Side chains at the interface of a nanobody and a DUF4351 protein

The surface covered by this nanobody is mostly helical. One stretch of the target presents glutamates among glycines and alanines, and another offers a lysine, small hydrophobic residues and a loop ending in aspartate. The target is a DUF4351 domain-containing protein from Alcaligenaceae, possibly just one domain of it. Every structure and effect described here is predicted, and none is measured.

Target: MSYVTSVERVRLKREREEGKVEGRAEGKAEGKTEGFAALLSTLIARKFGVLPDWAKVRLVAADDVTLNRWAEQILDAQCIEDVFK

Starting nanobody: EVQLVESGGGLVQPGGSLRLSCAASDYIFRNFTPGWYRQAPGKGREFVAAIFRGGYTIYADSVKGRFTISRDNSKNTVYLQMNSLRAEDTAVYYCAATRRGRRSKIYWGQGTQVTVSS

Predicted starting complex, target first:
């Protein structure tokens, strides 16, 4: 059994855990935005009965500012296109 | 450097099944939204499915009920289980990673061929 191999394995594992912590912080912000998009997707589908594929693509790509604007627009939207203008 | 590696394509009969895999870097998997697109011969690239970190899934209407997207966070891998395959599912399937933003961008894998034929 090689101590060099064991020490290297511990270092590599620690480096992976540090990268996971940084990625978790960034991923946590991304996860909140994704949760917002999922909720909005559900609300749009419930209000209009369908969620077209073009809308799905936009919901996958949108940032918080855009999603918030769309959430406000649902209240006044008369058709699904009005939500995304 | 965006690294998305697809596998699992092939030839299958109508009604058959295939499972596609897409391996991504840890950074991409944590910070982007993974999904699948496809491009049939002579057509544009079209959305197939996406999956959020919390498990929420989004499917194109044409595949809903037949395809299932899933993710394995421990392996930084996204899967597309394709059941009840039809001739119209024949396409190059691309793994995609979407960076959300005002200037959102989709990063693409190299693609894997799926052919549904007798």
């Amino acid at each position: 059994m090689s101590y060099v191999t064991s020490v290297e394995r511990v270092r590599l594992k620690r480096e992976r855990e540090e990268g996971k912590v940084e990625g978790r912080a960034e991923g946590k912000a991304e996860g909140k935005t994704e949760g917002f998009a999922a909720l909005l997707s559900t609300l749009i589908a419930r209000k209009f009965g369908v969620l077209p594929d073009w809308a799905k693509v936009r919901l996958v790509a949108a940032d918080d500012v855009t999603l918030n604007r769309w959430a406000e627009q649902i209240l006044d939207a008369q058709c699904i296109e009005d939500v995304f203008k | 450097e965006v690294q998305l590696v697809e596998s699992g394509g092939g030839l299958v009969q109508p009604g058959g099944s295939l499972r596609l895999s897409c391996a991504a870097s840890d950074y991409i998997f944590r910070n982007f939204t993974p999904g699948w697109y496809r491009q049939a011969p002579g057509k544009g690239r079209e959305f197939v499915a996406a999956i959020f970190r919390g498990g929420y899934t989004i499917y194109a209407d044409s595949v809903k009920g037949r395809f299932t997207i899933s993710r394995d966070n421990s392996k930084n891998t996204v899967y597309l289980q394709m059941n009840s395959l039809r001739a119209e599912d024949t396409a190059v399937y691309y793994c995609a990673a979407t960076r959300r933003g005002r200037r959102s961008k989709i990063y693409w894998g190299q693609g894997t061929q799926v052919t549904v034929s007798s």

Numbering runs sequentially along each chain, not by an antibody scheme. The binder uses its three variable loops, CDR1, CDR2 and CDR3, and some framework. Each round makes swaps in the parent sequence, the best design so far, and is compared with it.

Round 1 makes D26L in CDR1, and the swap is predicted to be tolerated, with no real change. Neither aspartate nor leucine keeps a steady contact with the target, which probably explains why exchanging a charge for a hydrocarbon matters so little. The parent sequence stays.

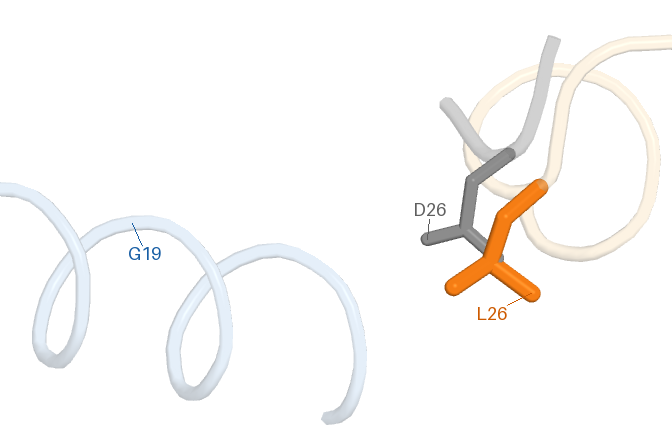
D26L near the target's Gly19, with the old side chain gray, the new one orange and the target blue. Dashes in these pictures mark polar contacts in a single prediction; a bond that most other predictions lack is treated as absent in the text.

Round 2 tries I58V+Y59G in CDR2, and the predicted effect is negative. Val58 still rests against the target's Lys56, and Gly59 keeps the backbone hydrogen bond to it. Since these contacts survive, they do not explain the setback. Smaller side chains may support the loop less well, but neither swap can be singled out, and both are dropped.

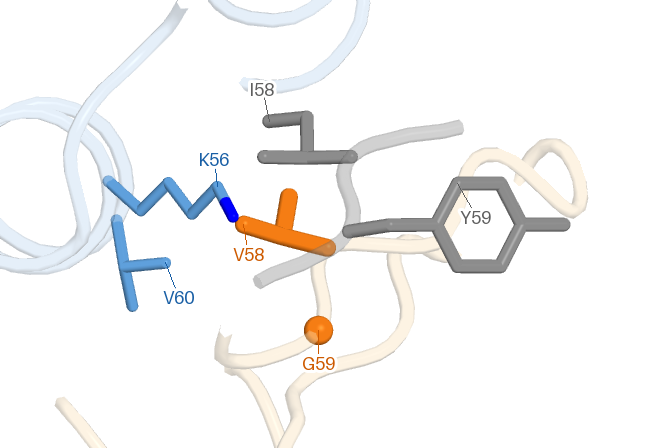
I58V+Y59G with the target's Lys56 and Val60.

R102Y, in round 3, is predicted to impair binding. In CDR3, Arg102 makes a backbone hydrogen bond to the target's Asp63, whereas tyrosine finds no lasting partner. The binder's Ser104 also loses the target's Ala61, and framework Phe47 loses the target's Lys56. Arginine may help position the loop beside an acidic residue, and it stays.

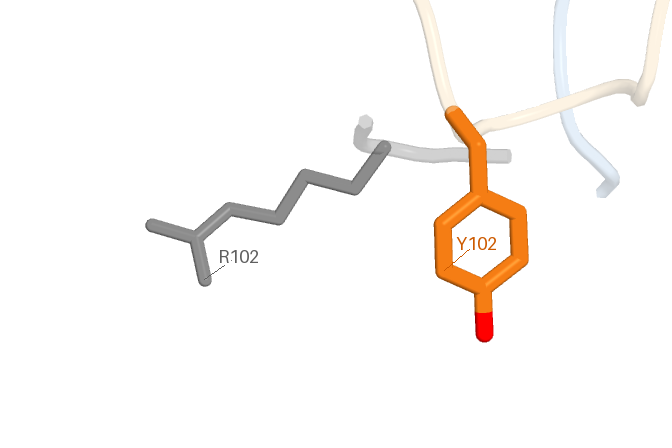
R102Y with the old binder overlaid on the new pose and no target residue near enough to draw.

Round 4 brings R30E to CDR1, and the design is less likely to bind, by the model. Arg30 lies against the target's Gly23, while glutamate only grazes that area. New contacts from the binder's Tyr27 and Arg53 do not compensate. A negative charge plausibly suits this glutamate-rich helix poorly, and the swap is set aside.

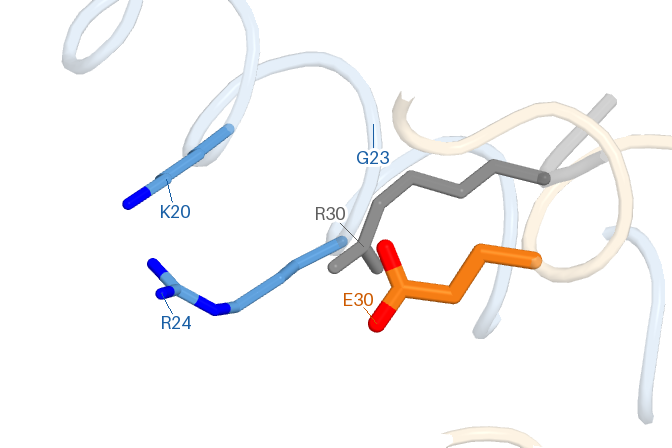
R30E with the target's Lys20, Gly23 and Arg24.

In round 5, R30A+A50E is predicted to be severely damaging. The variant cannot be placed reliably on the target, so its contacts are unknown. Alanine removes the long side chain that reached the target's Gly23, and in CDR2 glutamate puts a charge where Ala50 brushed the target's hydrophobic Val60. Either could be responsible, and neither is kept.

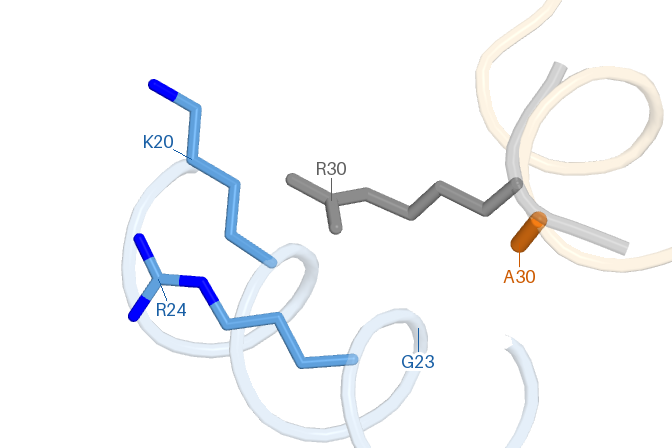
R30A overlaid on the earlier pose, with the target's Lys20, Gly23 and Arg24.

Round 6 combines Y56E+G101T, and the predicted effect is strongly negative, with no dependable binding arrangement. In the parent sequence, Tyr56 of CDR2 covers the target's Ala38 and Ser41, and Gly101 of CDR3 hydrogen bonds to the target's Ala61, backbone to backbone. Losing the ring or stiffening the loop could each hurt. Both swaps are discarded.

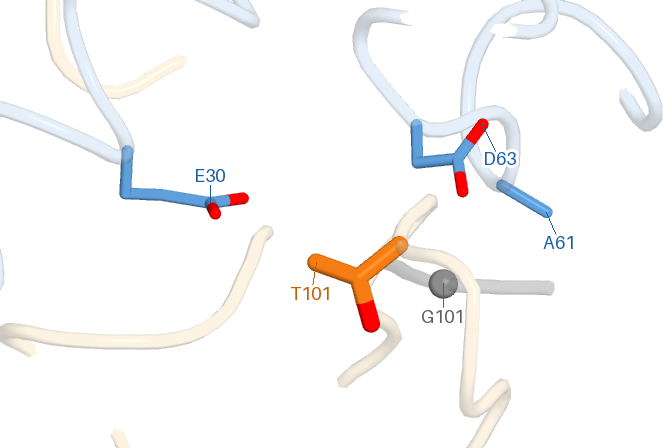
G101T overlaid on the earlier pose, with the target's Glu30, Ala61 and Asp63.

Round 7 makes G101E alone, which is predicted to impair binding. The backbone bond to the target's Ala61 disappears, and glutamate merely skims the target's Asp63. The binder shifts, and its Thr98 leaves the target's Val60. Glycine may permit a backbone shape that other residues resist, consistent with the previous round, and it remains.

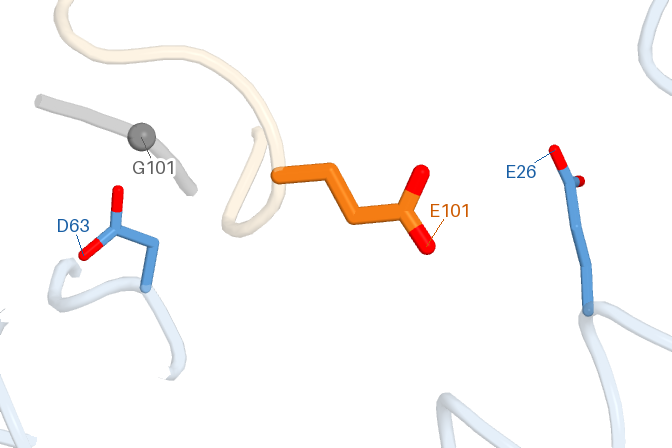
G101E with the target's Glu26 and Asp63, the old binder overlaid on the new pose.

For R100K+S104G, round 8 in CDR3, the predicted effect is neutral. Arg100 forms a salt bridge with the target's Glu30 and hydrogen bonds to the target backbone at Leu59, Val60 and Ala62. Of these bonds, lysine retains only that to Val60, and Gly104 gives up serine's contact with the target's Ala61. The binder shifts and forms new CDR2 backbone bonds to the target's Glu34, perhaps offsetting these and other losses. The parent sequence stands.

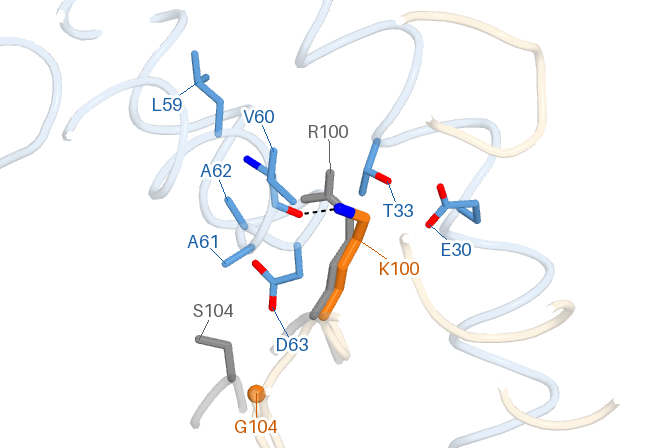
R100K+S104G with the target's Glu30, Thr33 and Leu59 to Asp63, the old binder overlaid on the new pose.

Round 9 pairs N31F+R100L, and the design is much less likely to bind, by the model. In CDR1, Phe31 leans on the target's Gly23 and Glu26 but cannot make asparagine's hydrogen bond to Glu26. Leu100 touches only the target's Glu30, without arginine's bonds. The binder moves, and its Thr33 loses the target's Glu34 and Val60. These sites seem to prefer polar groups, though the swaps are not separated. Both are dropped.

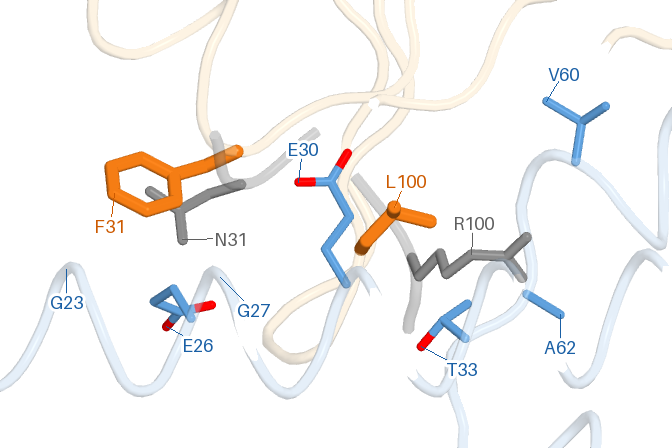
N31F+R100L with target residues including Gly23, Glu26, Glu30 and Val60.

Y27F+T33D, in round 10, is predicted to impair binding greatly, and the variant's placement is uncertain. In the parent CDR1, Tyr27 hardly reaches the target's Glu26, while Thr33 hydrogen bonds to the target's Glu34 and nestles against its Val60. Aspartate would suit neither neighbor, making it the likelier but unproven cause. Neither swap is retained.

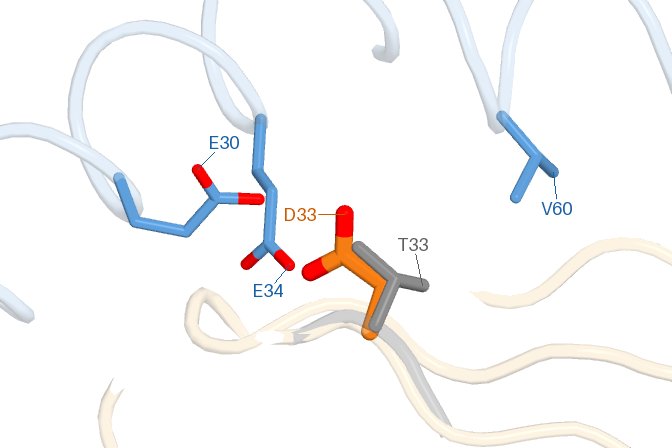
T33D overlaid on the earlier pose, with the target's Glu30, Glu34 and Val60.

Round 11 introduces R100Y+R102P, which is predicted to be very damaging. No trustworthy complex emerges. Tyrosine cannot reproduce Arg100's charged network, and proline lacks the backbone NH that Arg102 may offer the target's Asp63. Their separate costs are unknown, and both arginines stay.

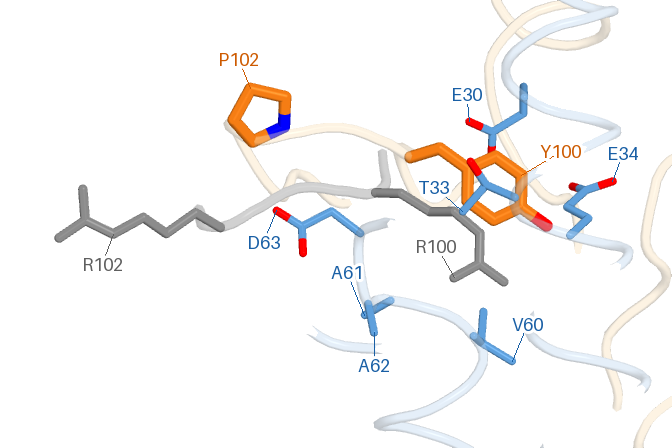
R100Y+R102P overlaid on the earlier pose, with target residues including Glu30, Val60 and Asp63.

Round 12 tests N31R+G54N, and the pair is predicted to improve binding. Where Asn31 made a hydrogen bond to the target's Glu26, Arg31 lies along it and forms a salt bridge. Position 54 in CDR2 has no steady target contact before or after. Charge pairing is the natural explanation, although Asn54 could help by shaping its loop. Both swaps enter the parent sequence.

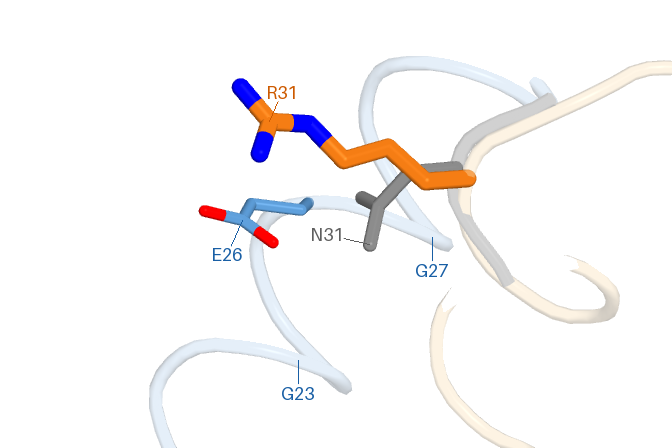
N31R with the target's Gly23, Glu26 and Gly27.

With Y56F in round 13, predicted binding is essentially unchanged. Tyrosine in the new parent sequence contacts the target's Ala38, and phenylalanine covers both Ala38 and Ser41. The ring appears to matter more than its hydroxyl. Tyr56 is left in place.

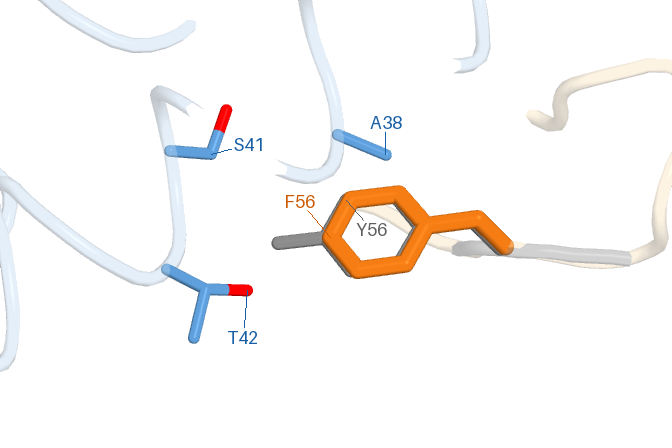
Y56F with the target's Ala38, Ser41 and Thr42.

Round 14 makes S104M, and the predicted effect is strongly negative. Methionine touches the target's Ala61 as serine does, but the binder's Arg102 loses its backbone bond to the target's Asp63. Extra bulk may disturb CDR3, which fits glycine being tolerated in round 8, though the contacts hardly explain so large a drop. Serine stays.

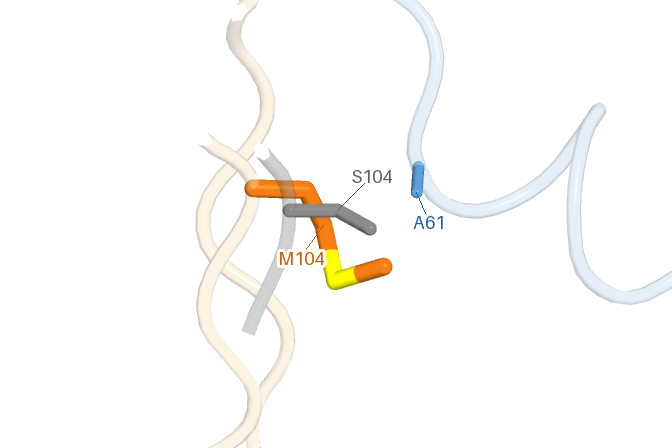
S104M with the target's Ala61.

In round 15, R53S is predicted to be damaging. Arg53 of CDR2 now lies across the target's Glu30 and Glu34, with a salt bridge to the latter. Serine keeps the backbone bond to Glu34 and adds a hydrogen bond, but apparently cannot replace arginine's reach and charge. The swap is dropped.

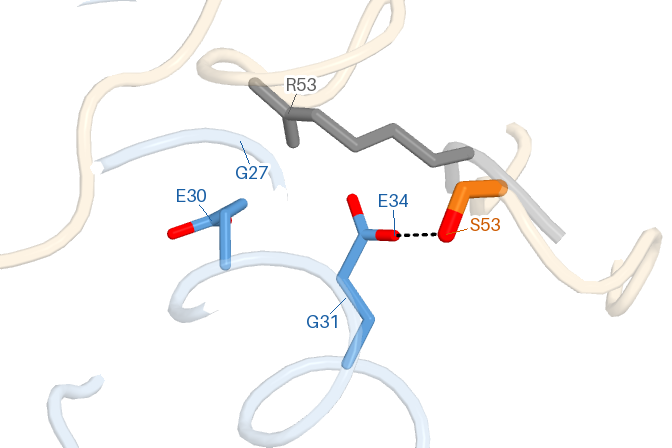
R53S with the target's Gly27, Glu30, Gly31 and Glu34.

I58L, in round 16, is predicted to be advantageous. Leucine rests on the target's Lys56 just as isoleucine does, while the binder's Ala50 and Arg100 lose packing against the target's Val60 and Glu30, respectively. The contacts do not explain the gain, though leucine's branching may fit lysine's hydrocarbon stem better. The swap is kept.

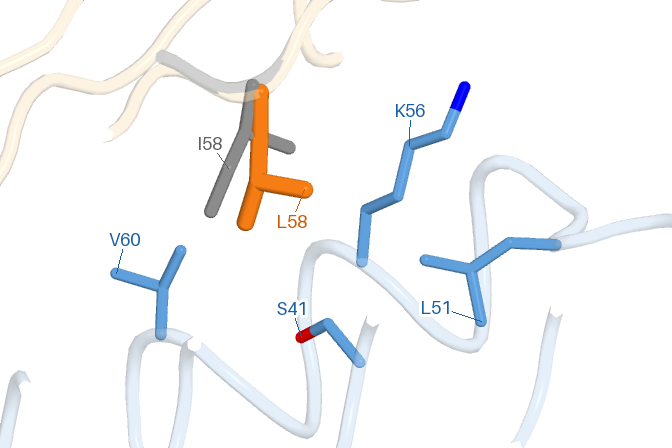
I58L with the target's Ser41, Leu51, Lys56 and Val60.

The best design overall carries N31R+G54N+I58L and is far more likely to bind than the start, by the model, which places it confidently. Here Arg30, rather than Arg31, makes the salt bridge to the target's Glu26, so that pairing is not fixed.

Final nanobody: EVQLVESGGGLVQPGGSLRLSCAASDYIFRRFTPGWYRQAPGKGREFVAAIFRNGYTLYADSVKGRFTISRDNSKNTVYLQMNSLRAEDTAVYYCAATRRGRRSKIYWGQGTQVTVSS

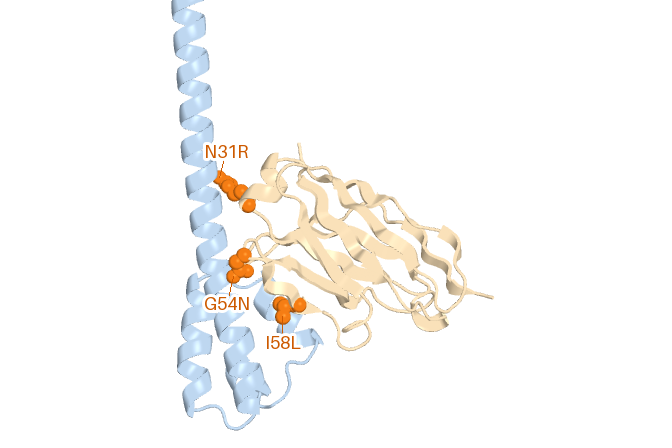
The final complex, with the target pale blue, the binder pale orange and the changed side chains as orange spheres.

Along the target's acidic helix, the predictions favor long, positive binder side chains: Arg30 and probably Arg31 near Glu26, and Arg53 at Glu34. They also favor small, polar Thr33 between the target's Glu34 and Val60, and aromatic rings at binder positions 52 and 56 over its Ala38, although position 52 is never varied. Around the target's Lys56 they favor Leu58, alongside Phe47, the Tyr59 backbone and a salt bridge from framework Asp61.

At the target's Leu59 to Asp63, the predictions favor a CDR3 that bonds through and to backbone: Arg100 or possibly lysine, Gly101, Arg102 and a small residue at 104. They disfavor acidic swaps at the interface, bulk at 104 and, on the evidence of paired swaps, hydrophobic replacements for Arg100.